Mutating a nanobody against a putative Se/S carrier protein-like domain

The target is a putative Se/S carrier protein-like domain-containing protein from Oscillospiraceae: MSGQYIIVSSITYAYKGKEILERKGIRASVERAPTEISECGCHYAIRIGNASLDRAIRILDHAHIKIISVGGGNYGIS

The starting nanobody, numbered sequentially along its chain, is: DVQLVESGGGLVQAGGSLRLSCAASGFTFSDHNMYWGRQAPGKGREWVSGINSDGTLKAYASSVKGRFTISRDNAKNTLYLQMNNLKPEDTALYYCVKNDSPILIFGNFGSENDYWGQGTQVTVSS

The two are predicted to dock like this:
């Protein structure tokens, strides 16, 4: 999976998250997480392109959208 | 008192296999995301693989994808790394890591508050 993304556990949370991010000026799209990272096929990815991953995480957290995982950026300790 | 005890390392010929184990104690294992890191001589730490708390979400560094498999047994408080088709460049000290965050970060280490085990040595000869 390429680019920056935020993984959630339901399609409802994924689309709600997309809507909230877009109201805050962050373009987003929803897709099912690839089976390479989600063997159950039960996770959804919110892709945010070049937007700030930290800002997107804070926005979703304030909206009580549970984030399972993130990836595709230089997030964490180098 | 968090403890992570890695085992299963050793000397193996290229093309061979090893299975690493990490026995966890001092915390509720099933509530935490986990990952494997490694450090080759003279190099920095490298993120290898991560797994979420219930084991349904897994990711791998491109250098090991298709060869390594991460898994966990929450009933036994144990994290595993099955390593197949080993190469000399896989030679490293392998670390079990407890993620301090509820958010699993793929492709990089999580936070400065992650807890690292002491490591188990894997040496792959040609």
């Amino acid at each position: 999976m390429s680019g920056q993304y935020i993984i959630v556990s339901s399609i409802t949370y994924a689309y709600k998250g997309k809507e909230i991010l877009e109201r805050k000026g962050i373009r987003a799209s929803v897709e099912r997480a690839p089976t390479e990272i989600s063997e159950c096929g039960c996770h959804y990815a919110i892709r945010i392109g070049n937007a700030s991953l930290d800002r997107a995480i804070r926005i979703l957290d304030h909206a009580h959208i549970k984030i399972i995982s993130v990836g595709g950026g230089n997030y964490g300790i180098s | 008192d968090v403890q992570l005890v890695e085992s299963g390392g050793g000397l193996v010929q290229a093309g061979g296999s090893l299975r690493l184990s990490c026995a966890a104690s001092g915390f509720t294992f099933s509530d935490h995301n986990m990952y494997w890191g490694r450090q080759a001589p003279g190099k920095g730490r490298e993120w290898v693989s991560g797994i979420n708390s219930d084991g349904t979400l897994k990711a791998y560094a491109s250098s090991v994808k298709g060869r390594f498999t991460i898994s966990r047994d929450n009933a036994k408080n144990t994290l595993y790394l099955q390593m197949n088709n080993l190469k000399p460049e896989d030679t490293a000290l392998y670390y079990c890591v407890k993620n301090d965050s509820p958010i699993l970060i793929f492709g990089n280490f999580g936070s400065e508050n992650d807890y690292w085990g002491q490591g188990t040595q894997v040496t792959v000869s040609s």

Every structure and every effect on binding described here is a computed prediction, not a measurement.

Candidate 1 changes the nanobody's leucine 57 to asparagine, isoleucine 103 to aspartate and glutamate 112 to tyrosine. This is expected to hurt, so the starting design remains the incumbent. In the incumbent, Leu57 of CDR2 rests against target Ile7, Ile37, Ser38 and His43, and Ile103 of CDR3 against target Ile67, Ser69 and Val70. The candidate has no reliable placement, possibly because polar groups suit these largely hydrophobic patches poorly.

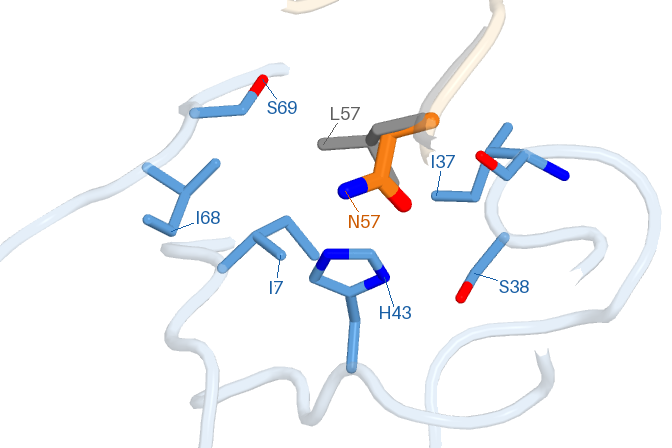
Leucine 57 to asparagine, overlaid on the incumbent's pose near target Ile7, Ile37 and His43, with the old side chain gray, the new one orange and target residues blue. These views use one predicted model apiece and draw its polar contacts as dashes; the text goes by what most predictions agree on, which may be fewer bonds.

Candidate 2 mutates alanine 59 to lysine, asparagine 108 to phenylalanine and glutamate 112 to tryptophan. Little difference is expected, and the incumbent stays. Lys59 hydrogen-bonds to the backbone of target Ile37, which alanine only grazes, and Phe108 finds new contacts with target Leu53, Gly71 and Gly72. However, the nanobody shifts and its Leu57 leaves target Ile7, Ser38 and His43, so gains and losses may cancel.

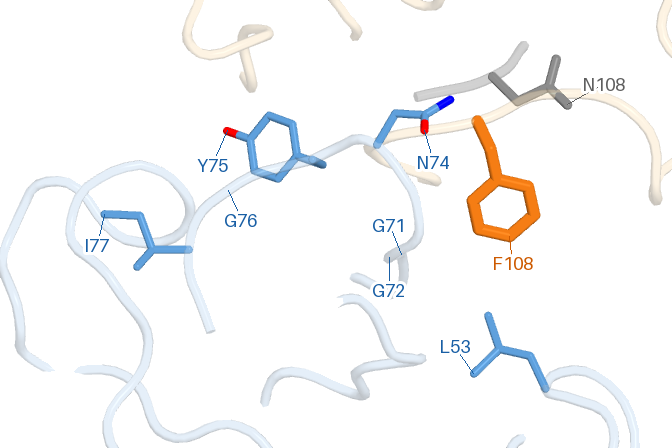
Asparagine 108 to phenylalanine, with target Leu53, Gly71 and Gly72.

In candidate 3, leucine 57 goes to phenylalanine, leucine 104 to isoleucine and glycine 110 to glutamine. The set is expected to hurt. The incumbent's Leu104, in CDR3, forms backbone hydrogen bonds with the target strand at Ile68, Ser69 and Val70. Branching close to the backbone could disturb that pairing, or a ring could crowd position 57, but no dependable pose emerges to distinguish these explanations.

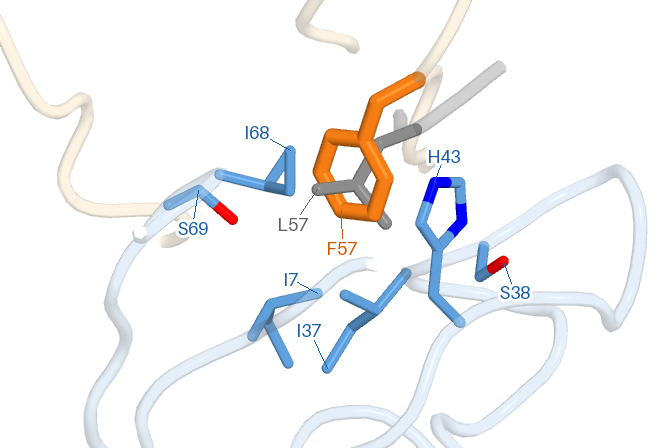
Leucine 57 to phenylalanine, with target Ile7, Ile37, Ser38 and His43.

Candidate 4 pairs leucine 104 to tryptophan with asparagine 108 to histidine, which is expected to hurt binding. The incumbent's Asn108 has no stable contact to lose, whereas its Leu104 lies against target Ser69. The bulky indole may fit badly there, although the candidate's placement is too uncertain to show it.

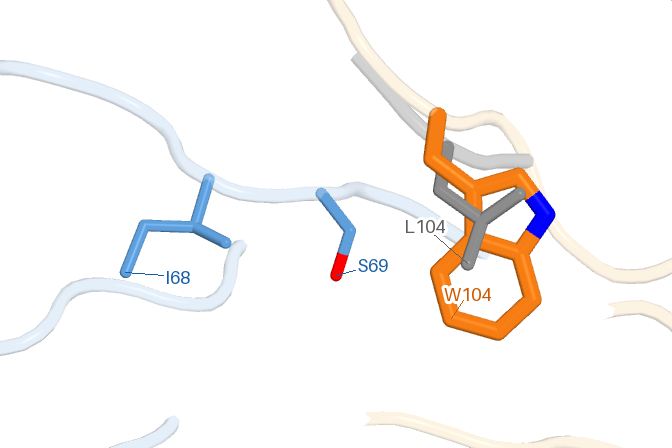
Leucine 104 to tryptophan, beside target Ile68 and Ser69.

With threonine 56 to asparagine and asparagine 108 to phenylalanine, candidate 5 is expected to hurt. Thr56, in the incumbent's CDR2, touches target Cys40, and no convincing complex is found after the mutations. Phe108 is tolerated in candidate 2, which casts some suspicion on Asn56, but the accompanying mutations differ.

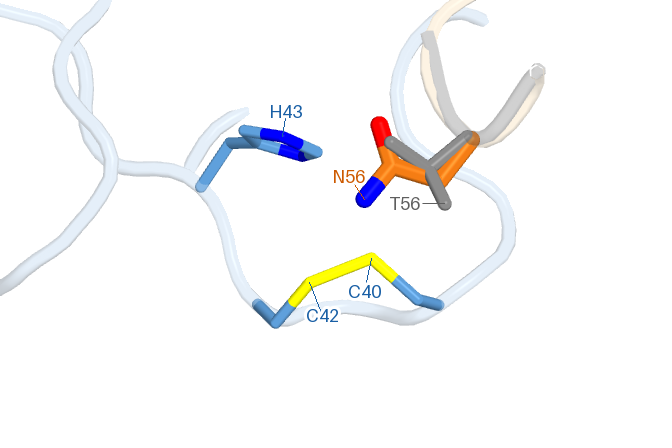
Threonine 56 to asparagine, overlaid on the incumbent's pose near target Cys40, Cys42 and His43.

Candidate 6 changes lysine 58 to tyrosine and alanine 59 to methionine. The pair is expected to hurt. The incumbent's Lys58 makes a backbone hydrogen bond with target Ile37 and a salt bridge with target Glu39. Tyrosine cannot supply the positive charge, which may be one reason the candidate does not settle into a clear pose.

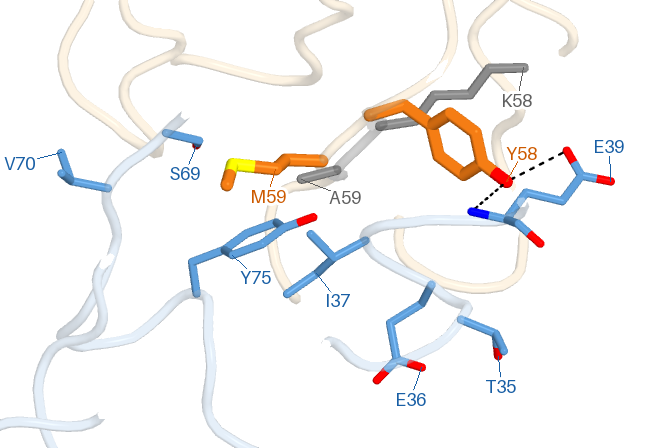
Lysine 58 to tyrosine and alanine 59 to methionine, with target Glu36, Ile37 and Glu39.

Candidate 7 combines leucine 104 to phenylalanine, isoleucine 105 to valine and glycine 110 to asparagine. These are expected to help, and it becomes the incumbent. Phe104 keeps the backbone bond to target Val70 and loses those to Ile68 and Ser69, while adding nonpolar contact with target Ile37. Val105 meets target Tyr75, and Asn110 hydrogen-bonds to the backbone of target Gly73.

The nanobody also moves. Its Leu57 leaves target Ile7, Ser38 and His43, its Ala59 settles against target Ile37, and framework residues Tyr60 and Lys65 bond to the backbone of target Glu36 and Thr35, respectively. The gain may come from this rearrangement as a whole, and no single mutation can be credited.

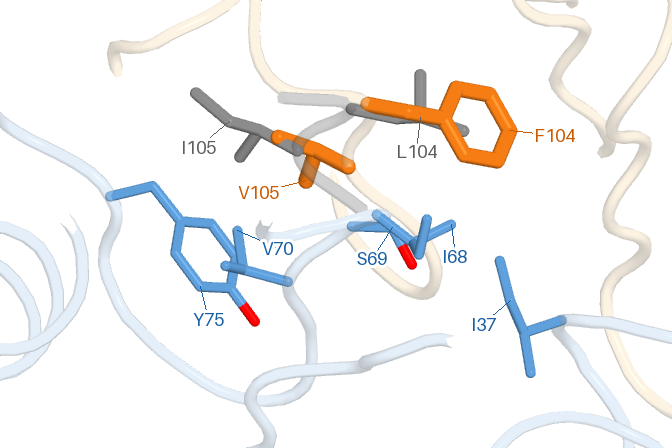
Leucine 104 to phenylalanine and isoleucine 105 to valine, with target Ile37, Ser69, Val70 and Tyr75.

Candidate 8 takes alanine 59 to arginine, phenylalanine 104 to histidine and asparagine 108 to glutamate, and is expected to hurt badly. Both Ala59 and Phe104 of the incumbent lean on target Ile37. A long charged chain and a more polar ring probably cover that hydrophobic residue less well, though there is no trustworthy pose to inspect.

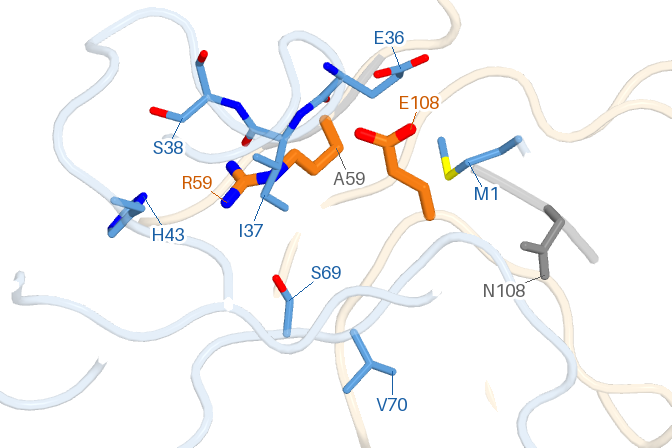
Asparagine 108 to glutamate and alanine 59 to arginine, overlaid on the incumbent's pose with target Glu36, Ile37 and Val70.

For candidate 9, alanine 59 becomes tyrosine, phenylalanine 104 becomes serine and glutamate 112 becomes tryptophan. Together they are expected to hurt a great deal. Serine removes the ring lying on target Ile37 and Ser69, while tyrosine adds bulk where alanine already touches the target. Either could explain why the nanobody cannot be placed reliably.

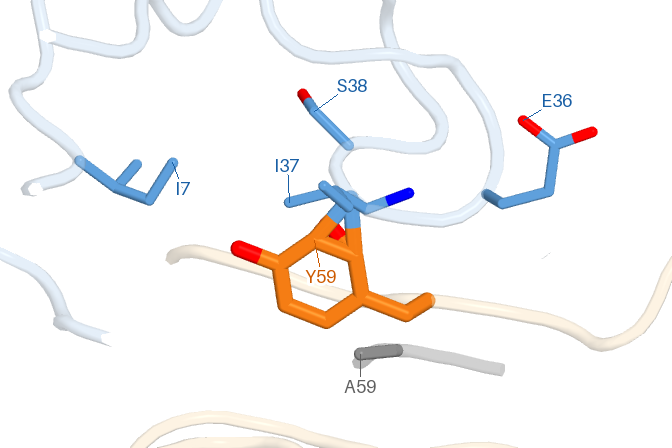
Alanine 59 to tyrosine, with target Ile7, Glu36, Ile37 and Ser38.

Candidate 10 mutates leucine 57 to isoleucine and phenylalanine 106 to tyrosine, a pair expected to hurt severely. The incumbent's Leu57 touches target Ile37 and Ile68, and its Phe106, in CDR3, nestles among target Ile7, Pro34, Glu36, Ile37, Val70 and Gly71. A hydroxyl at the ring's tip could be costly to bury there. With no clear pose, the altered branching at 57 remains just as plausible a cause.

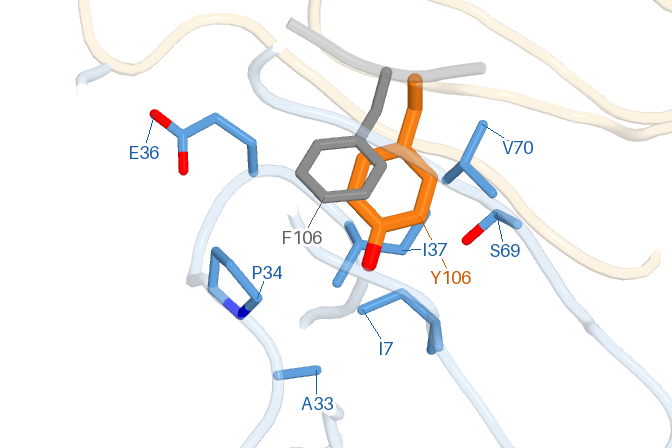
Phenylalanine 106 to tyrosine, overlaid on the incumbent's pose among target Ile7, Pro34, Ile37 and Val70.

Candidate 11 carries isoleucine 103 to leucine, phenylalanine 104 to lysine and phenylalanine 106 to isoleucine. It is expected to hurt substantially. The incumbent's Ile103 touches target Ile57 and Val70, and leucine preserves its hydrophobic character. Removing both rings from around target Ile37, and putting a charge in place of one, seems the likelier reason that no well-defined complex results.

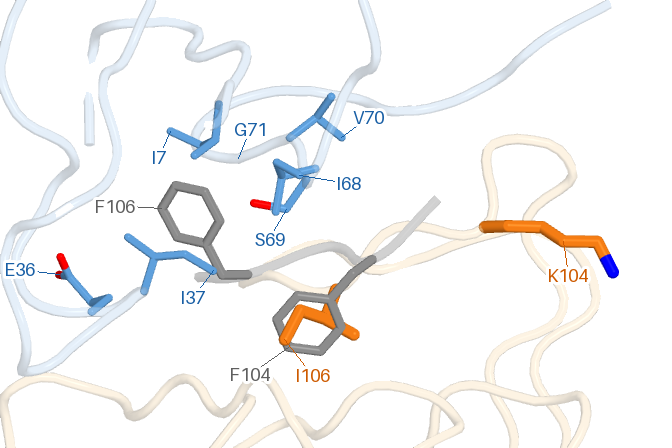
Phenylalanine 106 to isoleucine and phenylalanine 104 to lysine, with target Ile7, Ile37 and Val70.

Candidate 12 changes phenylalanine 104 to tryptophan, phenylalanine 106 to leucine and glutamate 112 to valine, and is expected to hurt. Both 104 and 106 keep their backbone bonds to target Val70, but neither reaches target Ile37 any longer. Leu106 lies against target Tyr5 and Ser69 instead, and position 112 stays out of contact. CDR2 regains some of its starting contacts as the framework bonds to target Thr35 and Glu36 disappear. Backbone pairing with Val70 therefore seems insufficient to hold the incumbent's arrangement.

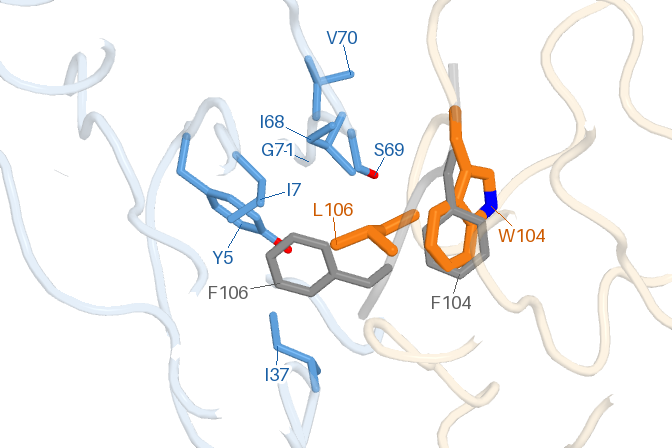
Phenylalanine 106 to leucine and phenylalanine 104 to tryptophan, with target Tyr5, Ile37, Ser69 and Val70.

In candidate 13, isoleucine 103 goes to leucine and phenylalanine 106 to tryptophan. This is expected to help, and the candidate takes over as incumbent. Trp106 retains phenylalanine's contacts, extends to target Tyr5 and adds hydrogen bonds with target Ser69 and the backbones of Val70 and Gly72. Leu103 stays on target Val70 but leaves target Ile57. A larger ring with a hydrogen-bond donor plausibly suits this site, with its hydrophobic side chains and accessible backbone, although neither mutation is tested alone.

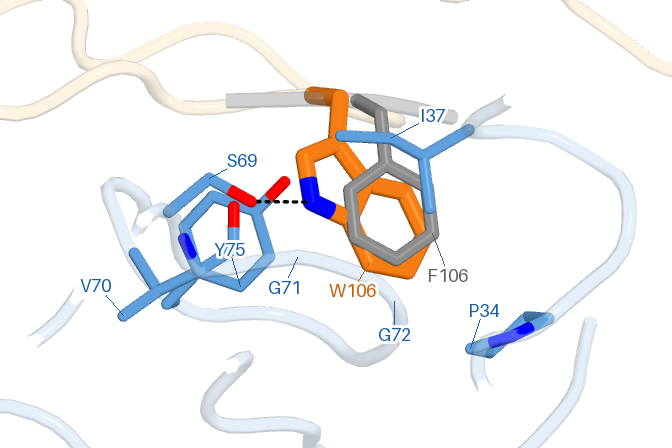
Phenylalanine 106 to tryptophan, with target Pro34, Ile37, Ser69, Val70 and Gly72.

Candidate 14 mutates serine 101 to arginine, asparagine 108 to arginine and asparagine 110 to aspartate. The expected effect is roughly neutral, leaving the incumbent in place. Arg101 gains a salt bridge with target Asp54, and Arg108 lies against target Tyr75. Meanwhile the pose shifts, the nanobody's Val105 loses that tyrosine, and position 110 gives up a faint contact with target Gly76. An added charge pair need not yield a net predicted gain.

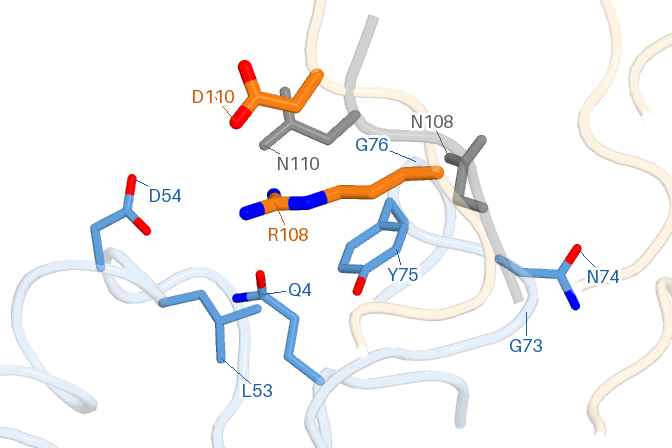
Asparagine 108 to arginine and asparagine 110 to aspartate, with target Asp54, Tyr75 and Gly76.

Leucine 57 to glycine and phenylalanine 109 to leucine make up candidate 15, which is expected to hurt considerably. Glycine loses leucine's contact with target Ile68, while neither residue at 109 touches the target steadily. That small loss hardly explains so large an effect, and a change in how the loops are supported may contribute.

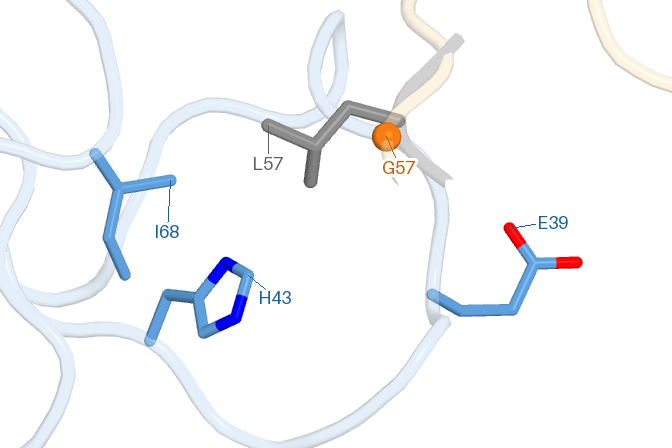
Leucine 57 to glycine, with target Glu39, His43 and Ile68.

Candidate 16 brings together histidine 32 to tyrosine, proline 102 to glycine and asparagine 108 to arginine. The combination is expected to help and becomes the incumbent. Where asparagine only brushes target Gly73, Arg108 rests on target Tyr75, replacing Val105 there. Arginine's flat, charged end suits an aromatic ring, but candidate 14 makes the same contact without a net gain. Positions 32, in CDR1, and 102, in CDR3, have no stable target contact before or after, so the contacts leave the improvement partly unexplained.

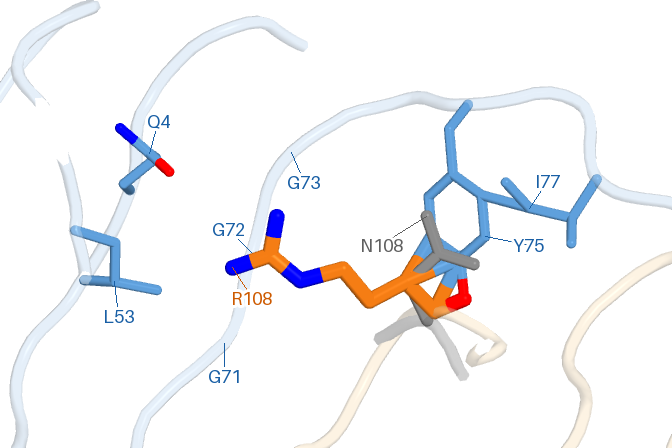
Asparagine 108 to arginine, with target Gly73 and Tyr75.

Candidate 16 is the best design overall, carrying the mutations of candidates 7, 13 and 16. It is predicted to bind far better than the starting nanobody, with moderate confidence in the modelled interface. Its sequence is: DVQLVESGGGLVQAGGSLRLSCAASGFTFSDYNMYWGRQAPGKGREWVSGINSDGTLKAYASSVKGRFTISRDNAKNTLYLQMNNLKPEDTALYYCVKNDSGLFVWGRFNSENDYWGQGTQVTVSS

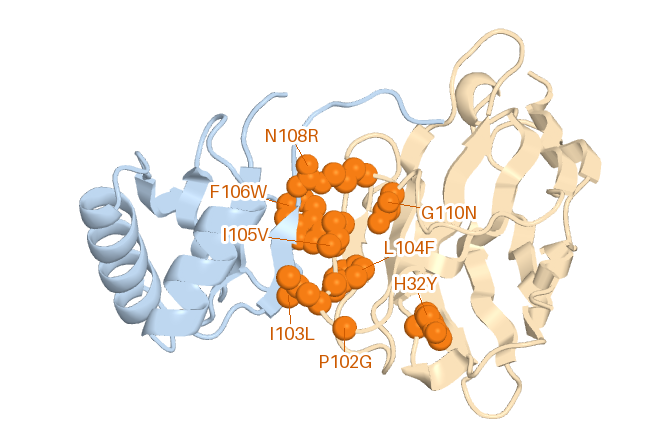
The final complex, with the target pale blue, the nanobody pale orange and side chains that differ from the start as orange spheres.

The predictions favor a CDR3 that pairs its backbone with target Val70 and covers the neighboring hydrophobic surface. On the nanobody, that means aliphatic Leu103 and Val105 along the target strand, Phe104 against target Ile37, and the large Trp106 ring reaching target Tyr5, Ile7 and Pro34 while hydrogen-bonding to the strand. Support comes from Leu57 on target Ile68, a small Ala59 on target Ile37, framework Tyr60 and Lys65 at target Glu36 and Thr35, and perhaps Arg108 on target Tyr75.

They disfavor replacing the nanobody's Leu57, putting aspartate at 103, and using polar residues or tryptophan at 104. Tyrosine and aliphatic residues at 106 also fare poorly, as do bulky residues at 59 once Phe104 is present. Every candidate contains several mutations, so these preferences are inferred from combinations.